Substitutions in a minibinder against a Syntrophus ABC transporter

The surface this binder covers, on an ABC transporter from Syntrophus, is built around two beta strands, with helices and loops on either side. It offers backbone groups for strand pairing, aromatic and aliphatic side chains for packing, and a scattering of charges.

Target sequence: MDIPLISNLNVWQNIALIRFYHFNESRLPARKRVLGLLNRFQKMEIADLRIAALDHRERFLVKLLRAAMVQDALLVIDRPFRLVPDLPDAEMIEDSLAQIDELYTSCQIFDYAWNRNKYRIKDVSEY

Starting binder, 67 residues: QPRYLKVERDVPYVVRYRRVYDEDGNRYRESKLVEIEYEEGGDDEVDVPVQKDEDDENFEVYVISDN

Here is the predicted structure of the unmutated complex.
């Protein structure tokens, strides 16, 4: 599933989409869940903003949290420096993934060869 | 859920983070760089299979892109 941000919904509504359609969650519990996640990033203040008001890093966060609402999903990030072109490296991306570590099973990041050294790769084991 | 992601041919790398548990039950993330090899020539975009967990779970795939 690769869905653009929905411009006629605000931030918390974009994040909560899957809670409404997949889990039939009502608005109040879904908003509470989303606010809790935004709070991990000190971003509760954007919850009622329109997508057009967000910078690129905030748009990335909204997309990430929307994907995390399924819980235990496989996350795929496709060329993240196209989405957030002002990042100097993958630190913010990797830190964001760590902040929601319990919400996804694995994450795969696709990128160009010239971005390889922007990631903090640790050799833990072979598969 | 789609089992494939359409990517540009010039995107040869996948950084993979997966949840693992050690012998004491501590949770950590295992990271690995995987290089995807493409045949020379061909289309500008190719279908790349999303890696499946061998432990067999019906997993939901969610894509974050500049879409």

Every structure and binding outcome described here comes from computation, and none is measured. Each variant is compared with the working design, the best binder up to that point, and its substitutions carry forward only if it improves on that design.

1. What does Q1W do at the binder's amino terminus? Prediction: The variant is about as likely to bind as the starting design, by the model. Gln1 only grazes the target's Met1, and tryptophan finds no lasting partner, so its large ring appears to add nothing.

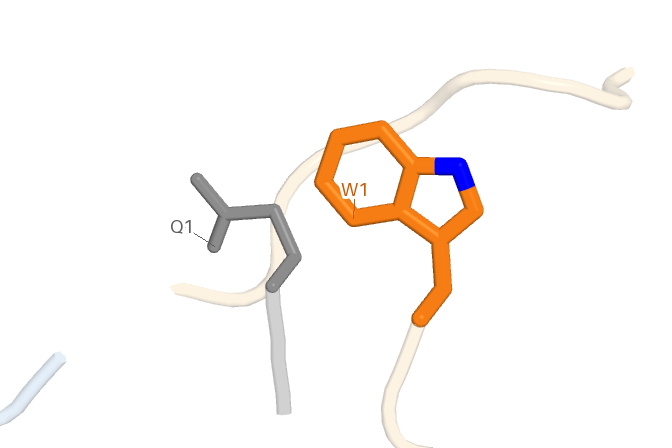
Q1W is shown with the old binder laid onto the new pose, the old side chain gray and the new orange; target residues, blue in close-ups, are too distant to be drawn here. Dashes in these pictures mark polar contacts in a single prediction; a bond that most other predictions lack is treated as absent in the text.

2. How does V15I, one extra carbon in the binder's second strand, fare? Prediction: The modelled chance of binding is essentially unchanged. Both residues pair with the backbone of the target's Ile109 and rest against its Tyr119 and Ile121. Isoleucine adds packing against Ile109, while binder Tyr17 loses touch with target Leu97.

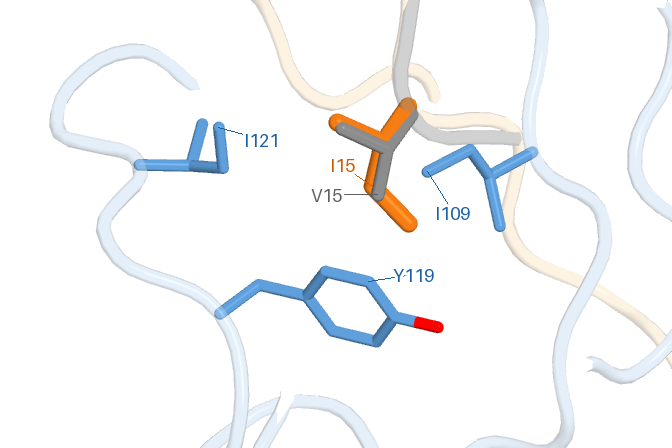
V15I is shown with the target's Ile109, Tyr119 and Ile121.

3. What about V14Y, which puts an aromatic ring next door? Prediction: By the model, this variant is far more likely to bind, and it becomes the working design. Tyrosine lies against the same target residues as valine, Gln108 and Phe110, but its broad ring plausibly covers them better. Nearby hydrogen bonds rearrange, and binder Leu5 now reaches target Val76.

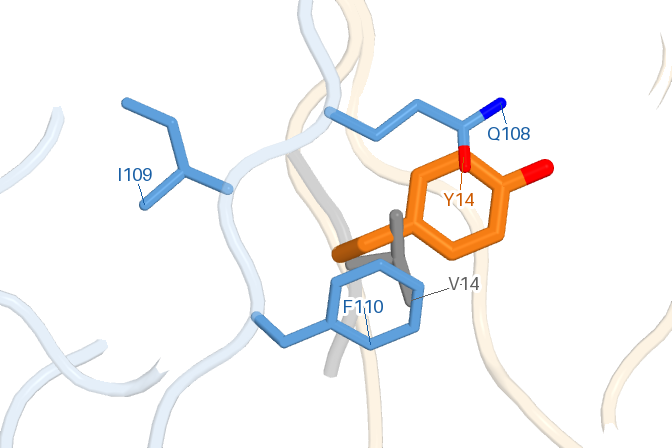
V14Y is shown with the target's Gln108, Ile109 and Phe110.

4. What follows when R29I+D66N removes two charges? Prediction: Binding is about as likely as before, by the model. Ile29, in the third strand, gives up arginine's salt bridge to target Asp101 and its hydrogen bonds to Tyr104 and Ser125, but touches Ala98 and Asp101. Asn66 stays against target Arg82 and Leu83 without the salt bridge to Arg82. Neither bridge seems essential.

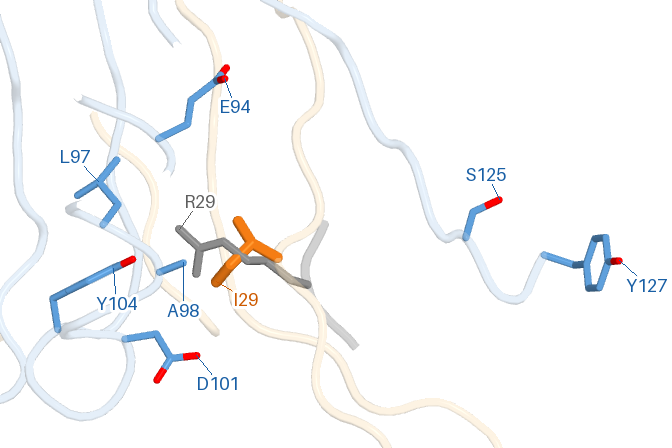
R29I appears among target residues including Ala98, Asp101 and Tyr104.

5. Does Y13F+I64L, which drops a hydroxyl and moves a branch, matter? Prediction: The model finds binding neither more nor less likely. Phe13 loses tyrosine's hydrogen bonds to the target backbone at Tyr112 and Arg116, but still lies against Arg116 and now pairs with Asp111. In the fifth strand, Leu64 keeps isoleucine's contacts except for target Phe60.

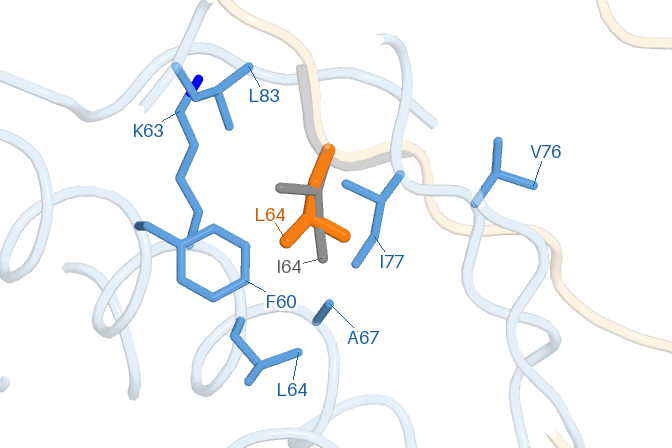
I64L appears among target residues including Phe60, Lys63, Ala67 and Ile77.

6. What happens when E60V makes a loop residue nonpolar? Prediction: The likelihood of binding holds steady in the model. Valine, like glutamate, touches target Val70 and bonds to the backbone of Leu74, and neither contact requires a charge.

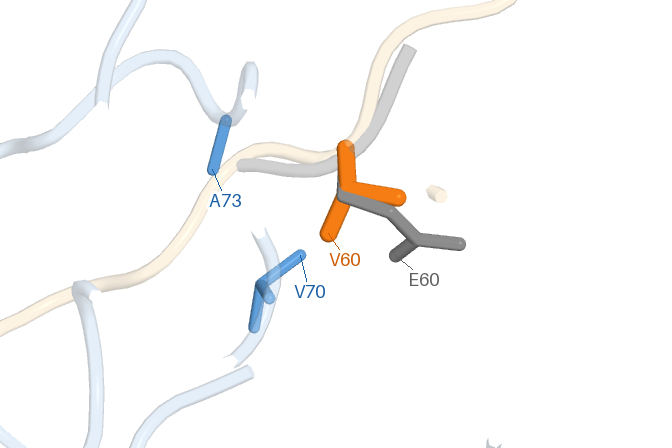
E60V is shown with the target's Val70 and Ala73.

7. How does P12G+R29L, spanning the second and third strands, turn out? Prediction: The variant is more likely to bind, by the model, and both substitutions enter the working design. Gly12 exchanges proline's packing against target Tyr112 and Ala113 for a backbone hydrogen bond to Asp111, while binder Asp10 gains contacts with target Ala113 and Trp114. Leu29 trades arginine's polar contacts for a nonpolar seat on target Leu97 and Ala98. Either substitution, or both, could be responsible.

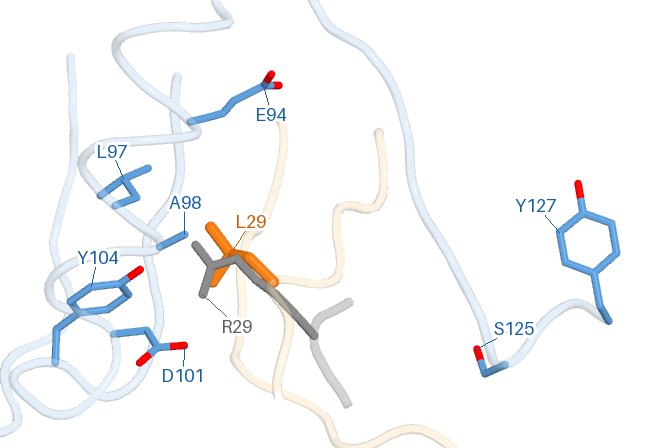
R29L appears among target residues including Leu97, Ala98 and Asp101.

8. What does V11P do in the loop leading into the second strand? Prediction: It leaves the design less likely to bind, by the model. Val11 nestles among the target's Arg79, Phe110, Asp111 and Tyr112, whereas proline merely brushes Asp111 and Ala113. Binder Asp10 loses contacts too, suggesting that the rigid ring displaces the loop.

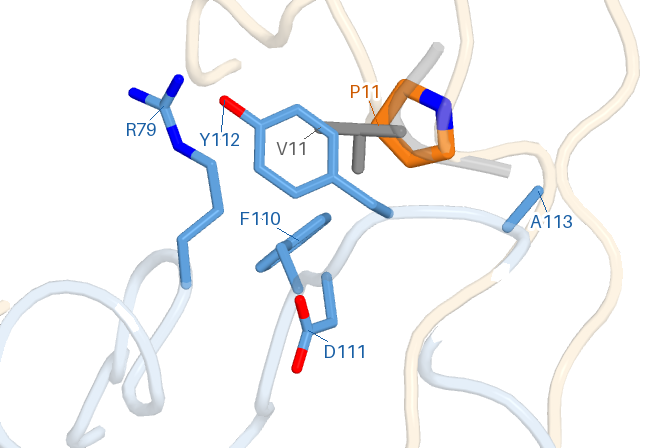
V11P is shown with the target's Arg79 and Phe110 through Ala113.

9. And L5D, which places an acid in the first strand? Prediction: By the model, binding becomes less likely. Leu5 covers the target's Val76 and Phe110, and aspartate holds no stable contact. A short, charged side chain is probably a poor match for this greasy patch.

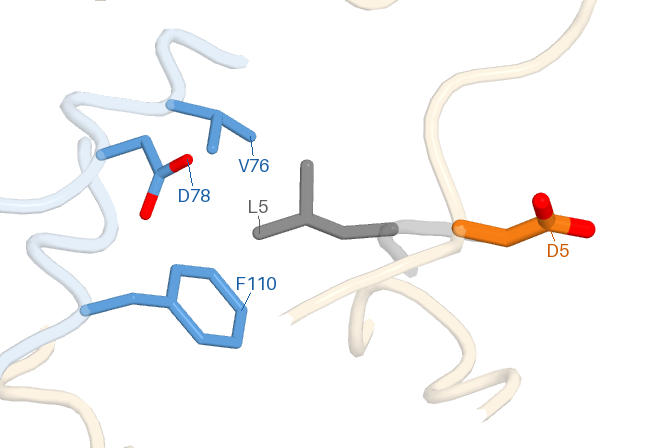
L5D is shown with the target's Val76, Asp78 and Phe110.

10. What comes of E35D+D66E, shortening one acid and lengthening another? Prediction: The model rates the variant about equally likely to bind. Asp35 retains the salt bridge to target Arg116, and Glu66 the one to target Arg82. These flexible arginines seem to accommodate either length.

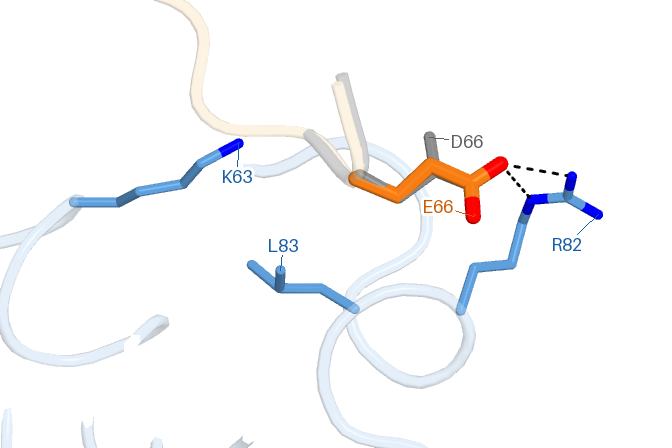
D66E is shown with the target's Lys63, Arg82 and Leu83.

11. Where does Y14L, a branched chain in place of a ring, leave the design? Prediction: Far less likely to bind, by the model. Leucine still meets target Phe110 but loses Gln108, and binder Leu5 and Val7 slip off target Val76 and Phe110, respectively. Since valine and leucine both trail tyrosine, a broad, flat side chain seems to count for more here than hydrophobicity alone.

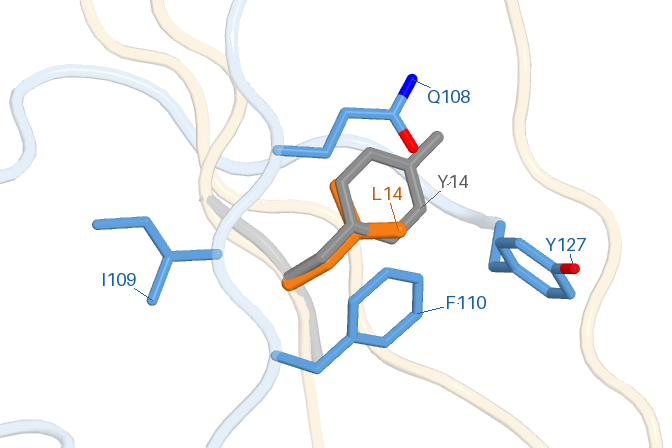
Y14L appears among target residues including Gln108 and Phe110.

12. What is the effect of F59A, which trims a loop residue to a methyl group? Prediction: The model makes this variant more likely to bind, and it becomes the working design. Phe59 touches target Leu74, while alanine touches both Leu74 and Ala73. Binder Asp56 gains contacts with target Leu74 and Thr105, and the backbone of binder Gln51 bonds to target Gln108. Removing bulk may let the loop settle closer.

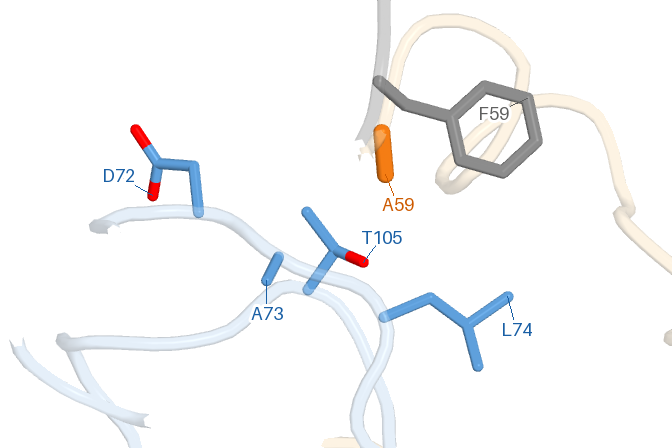
F59A is shown with the target's Asp72, Ala73, Leu74 and Thr105.

13. How do two new loop aromatics, I36F+E60Y, affect things? Prediction: Binding is much less likely, by the model. Phe36 keeps isoleucine's contact with target Phe110, and Tyr60 adds packing against target Met1 and Val70, but binder Ala59 comes away from target Ala73 and Leu74. Crowding is a possible cause, though the loss cannot be assigned to either substitution alone.

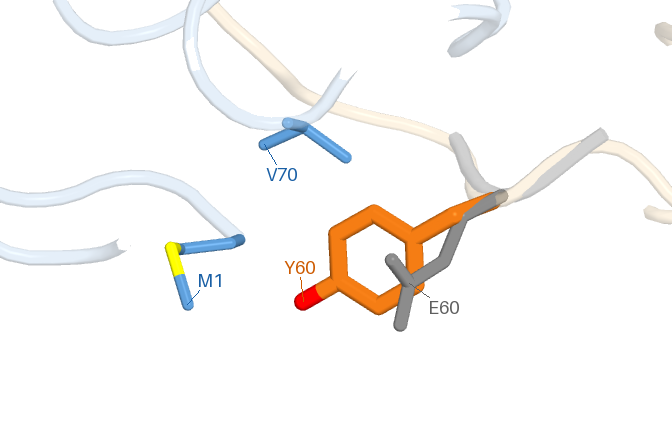
E60Y is shown with the target's Met1 and Val70.

14. What does R16F, exchanging a charge for a ring in the second strand, bring? Prediction: A design less likely to bind, by the model. Phenylalanine keeps arginine's contact with target Gln108 and adds Ser106. However, binder Asp56 loses its hydrogen bonds to target Thr105 and Ser106, so the ring may intrude on a polar site that the loop was using.

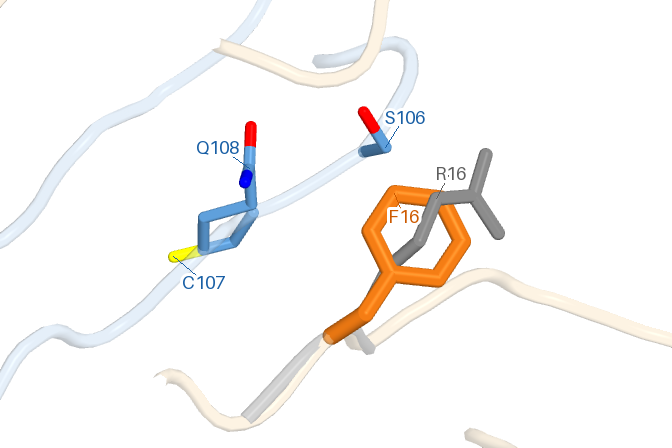
R16F is shown with the target's Ser106, Cys107 and Gln108.

15. How does Y13T, a hydroxyl on a smaller frame, compare? Prediction: By the model, the variant is far less likely to bind. Threonine preserves the hydrogen bonds to target Asp111 and Tyr112, but loses the bond to Arg116 and the packing against Tyr112, Ala113 and Arg116. Phenylalanine is tolerated here in variant 5, which points to the ring as the important feature.

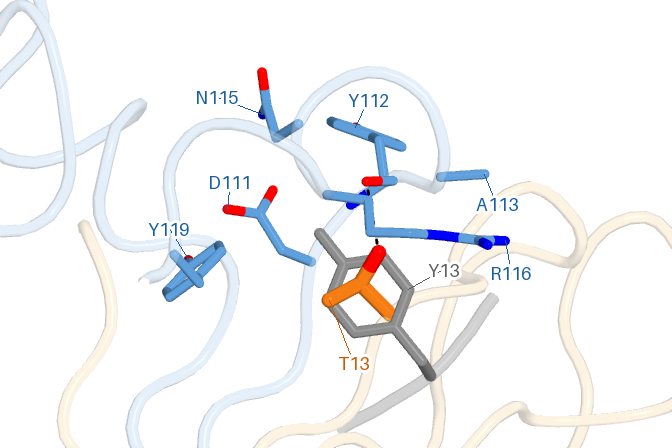
Y13T appears among target residues including Asp111, Tyr112, Arg116 and Tyr119.

16. What happens when G12F adds a side chain at the start of the second strand? Prediction: The model judges binding far less likely. Phenylalanine touches target Ala113 but forfeits the backbone hydrogen bond to Asp111. Proline also lacks that bond, so glycine's small size or conformational freedom may be what lets the strands pair here.

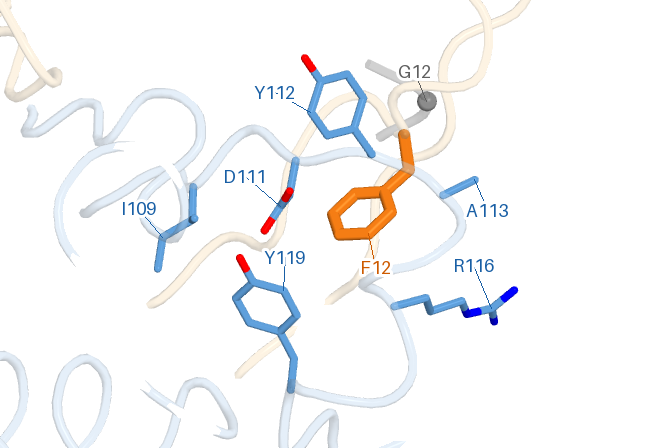
G12F appears among target residues including Asp111, Tyr112 and Ala113.

17. What results from Y17S+Y62M, replacing tyrosines in the second and fifth strands? Prediction: This pair is far less likely to bind, by the model. Both positions keep their backbone pairing. Ser17, however, loses the hydrogen bond to target Glu94 and the packing against Glu94, Leu97, Cys107 and Ile109. Met62 loses a hydrogen bond to target Arg66 while extending its packing to Met1 and Ala73. The contacts cast more suspicion on Ser17, but neither substitution is tested alone.

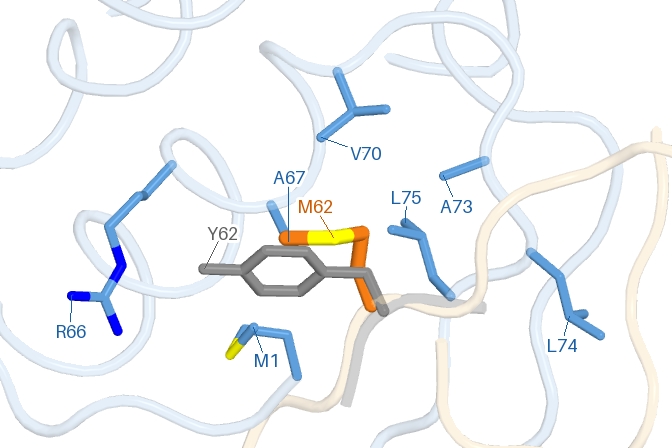
Y62M appears among target residues including Met1, Arg66, Ala67 and Val70.

The best design overall is variant 12, which carries P12G+V14Y+R29L+F59A. By the model it is far more likely to bind than the starting binder, and its interface is predicted with confidence.

Final sequence: QPRYLKVERDVGYYVRYRRVYDEDGNRYLESKLVEIEYEEGGDDEVDVPVQKDEDDENAEVYVISDN

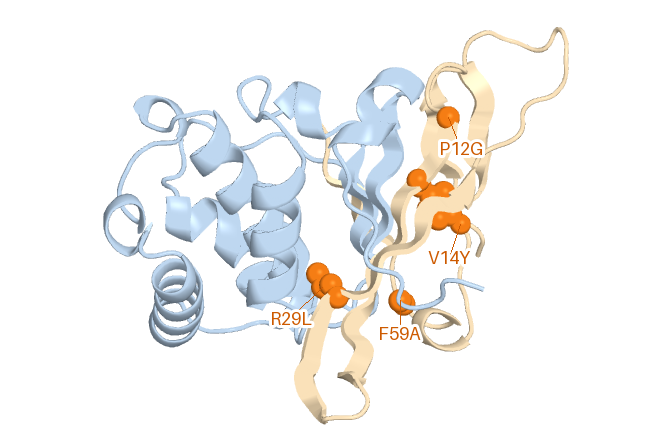
The whole final complex is shown with the target pale blue, the binder pale orange and the side chains that differ from the start as orange spheres.

What, then, does this target want? The predictions favor a binder that pairs backbone to backbone in two places: its second strand along target Cys107 to Asp111, and its fifth along target Leu74 to Asp78. Around target Phe110, they favor tyrosine at binder position 14, supported by the nonpolar Leu5 and Val11. They also favor an aromatic ring at position 13, against target Arg116, and glycine at 12. Away from that cluster, a small residue at 59 suits target Ala73 and Leu74, and arginine does better than phenylalanine at 16. Support for the binder's Tyr17, Leu29 and Tyr62 is less direct, coming only from paired substitutions.

The modelled interface tolerates modest changes at binder positions 15, 35, 64 and 66. The predictions argue against an acid at 5, proline at 11, bulk at 12 or 59, loss of the ring at 13 or 14, and aromatics at 36 and 60 together.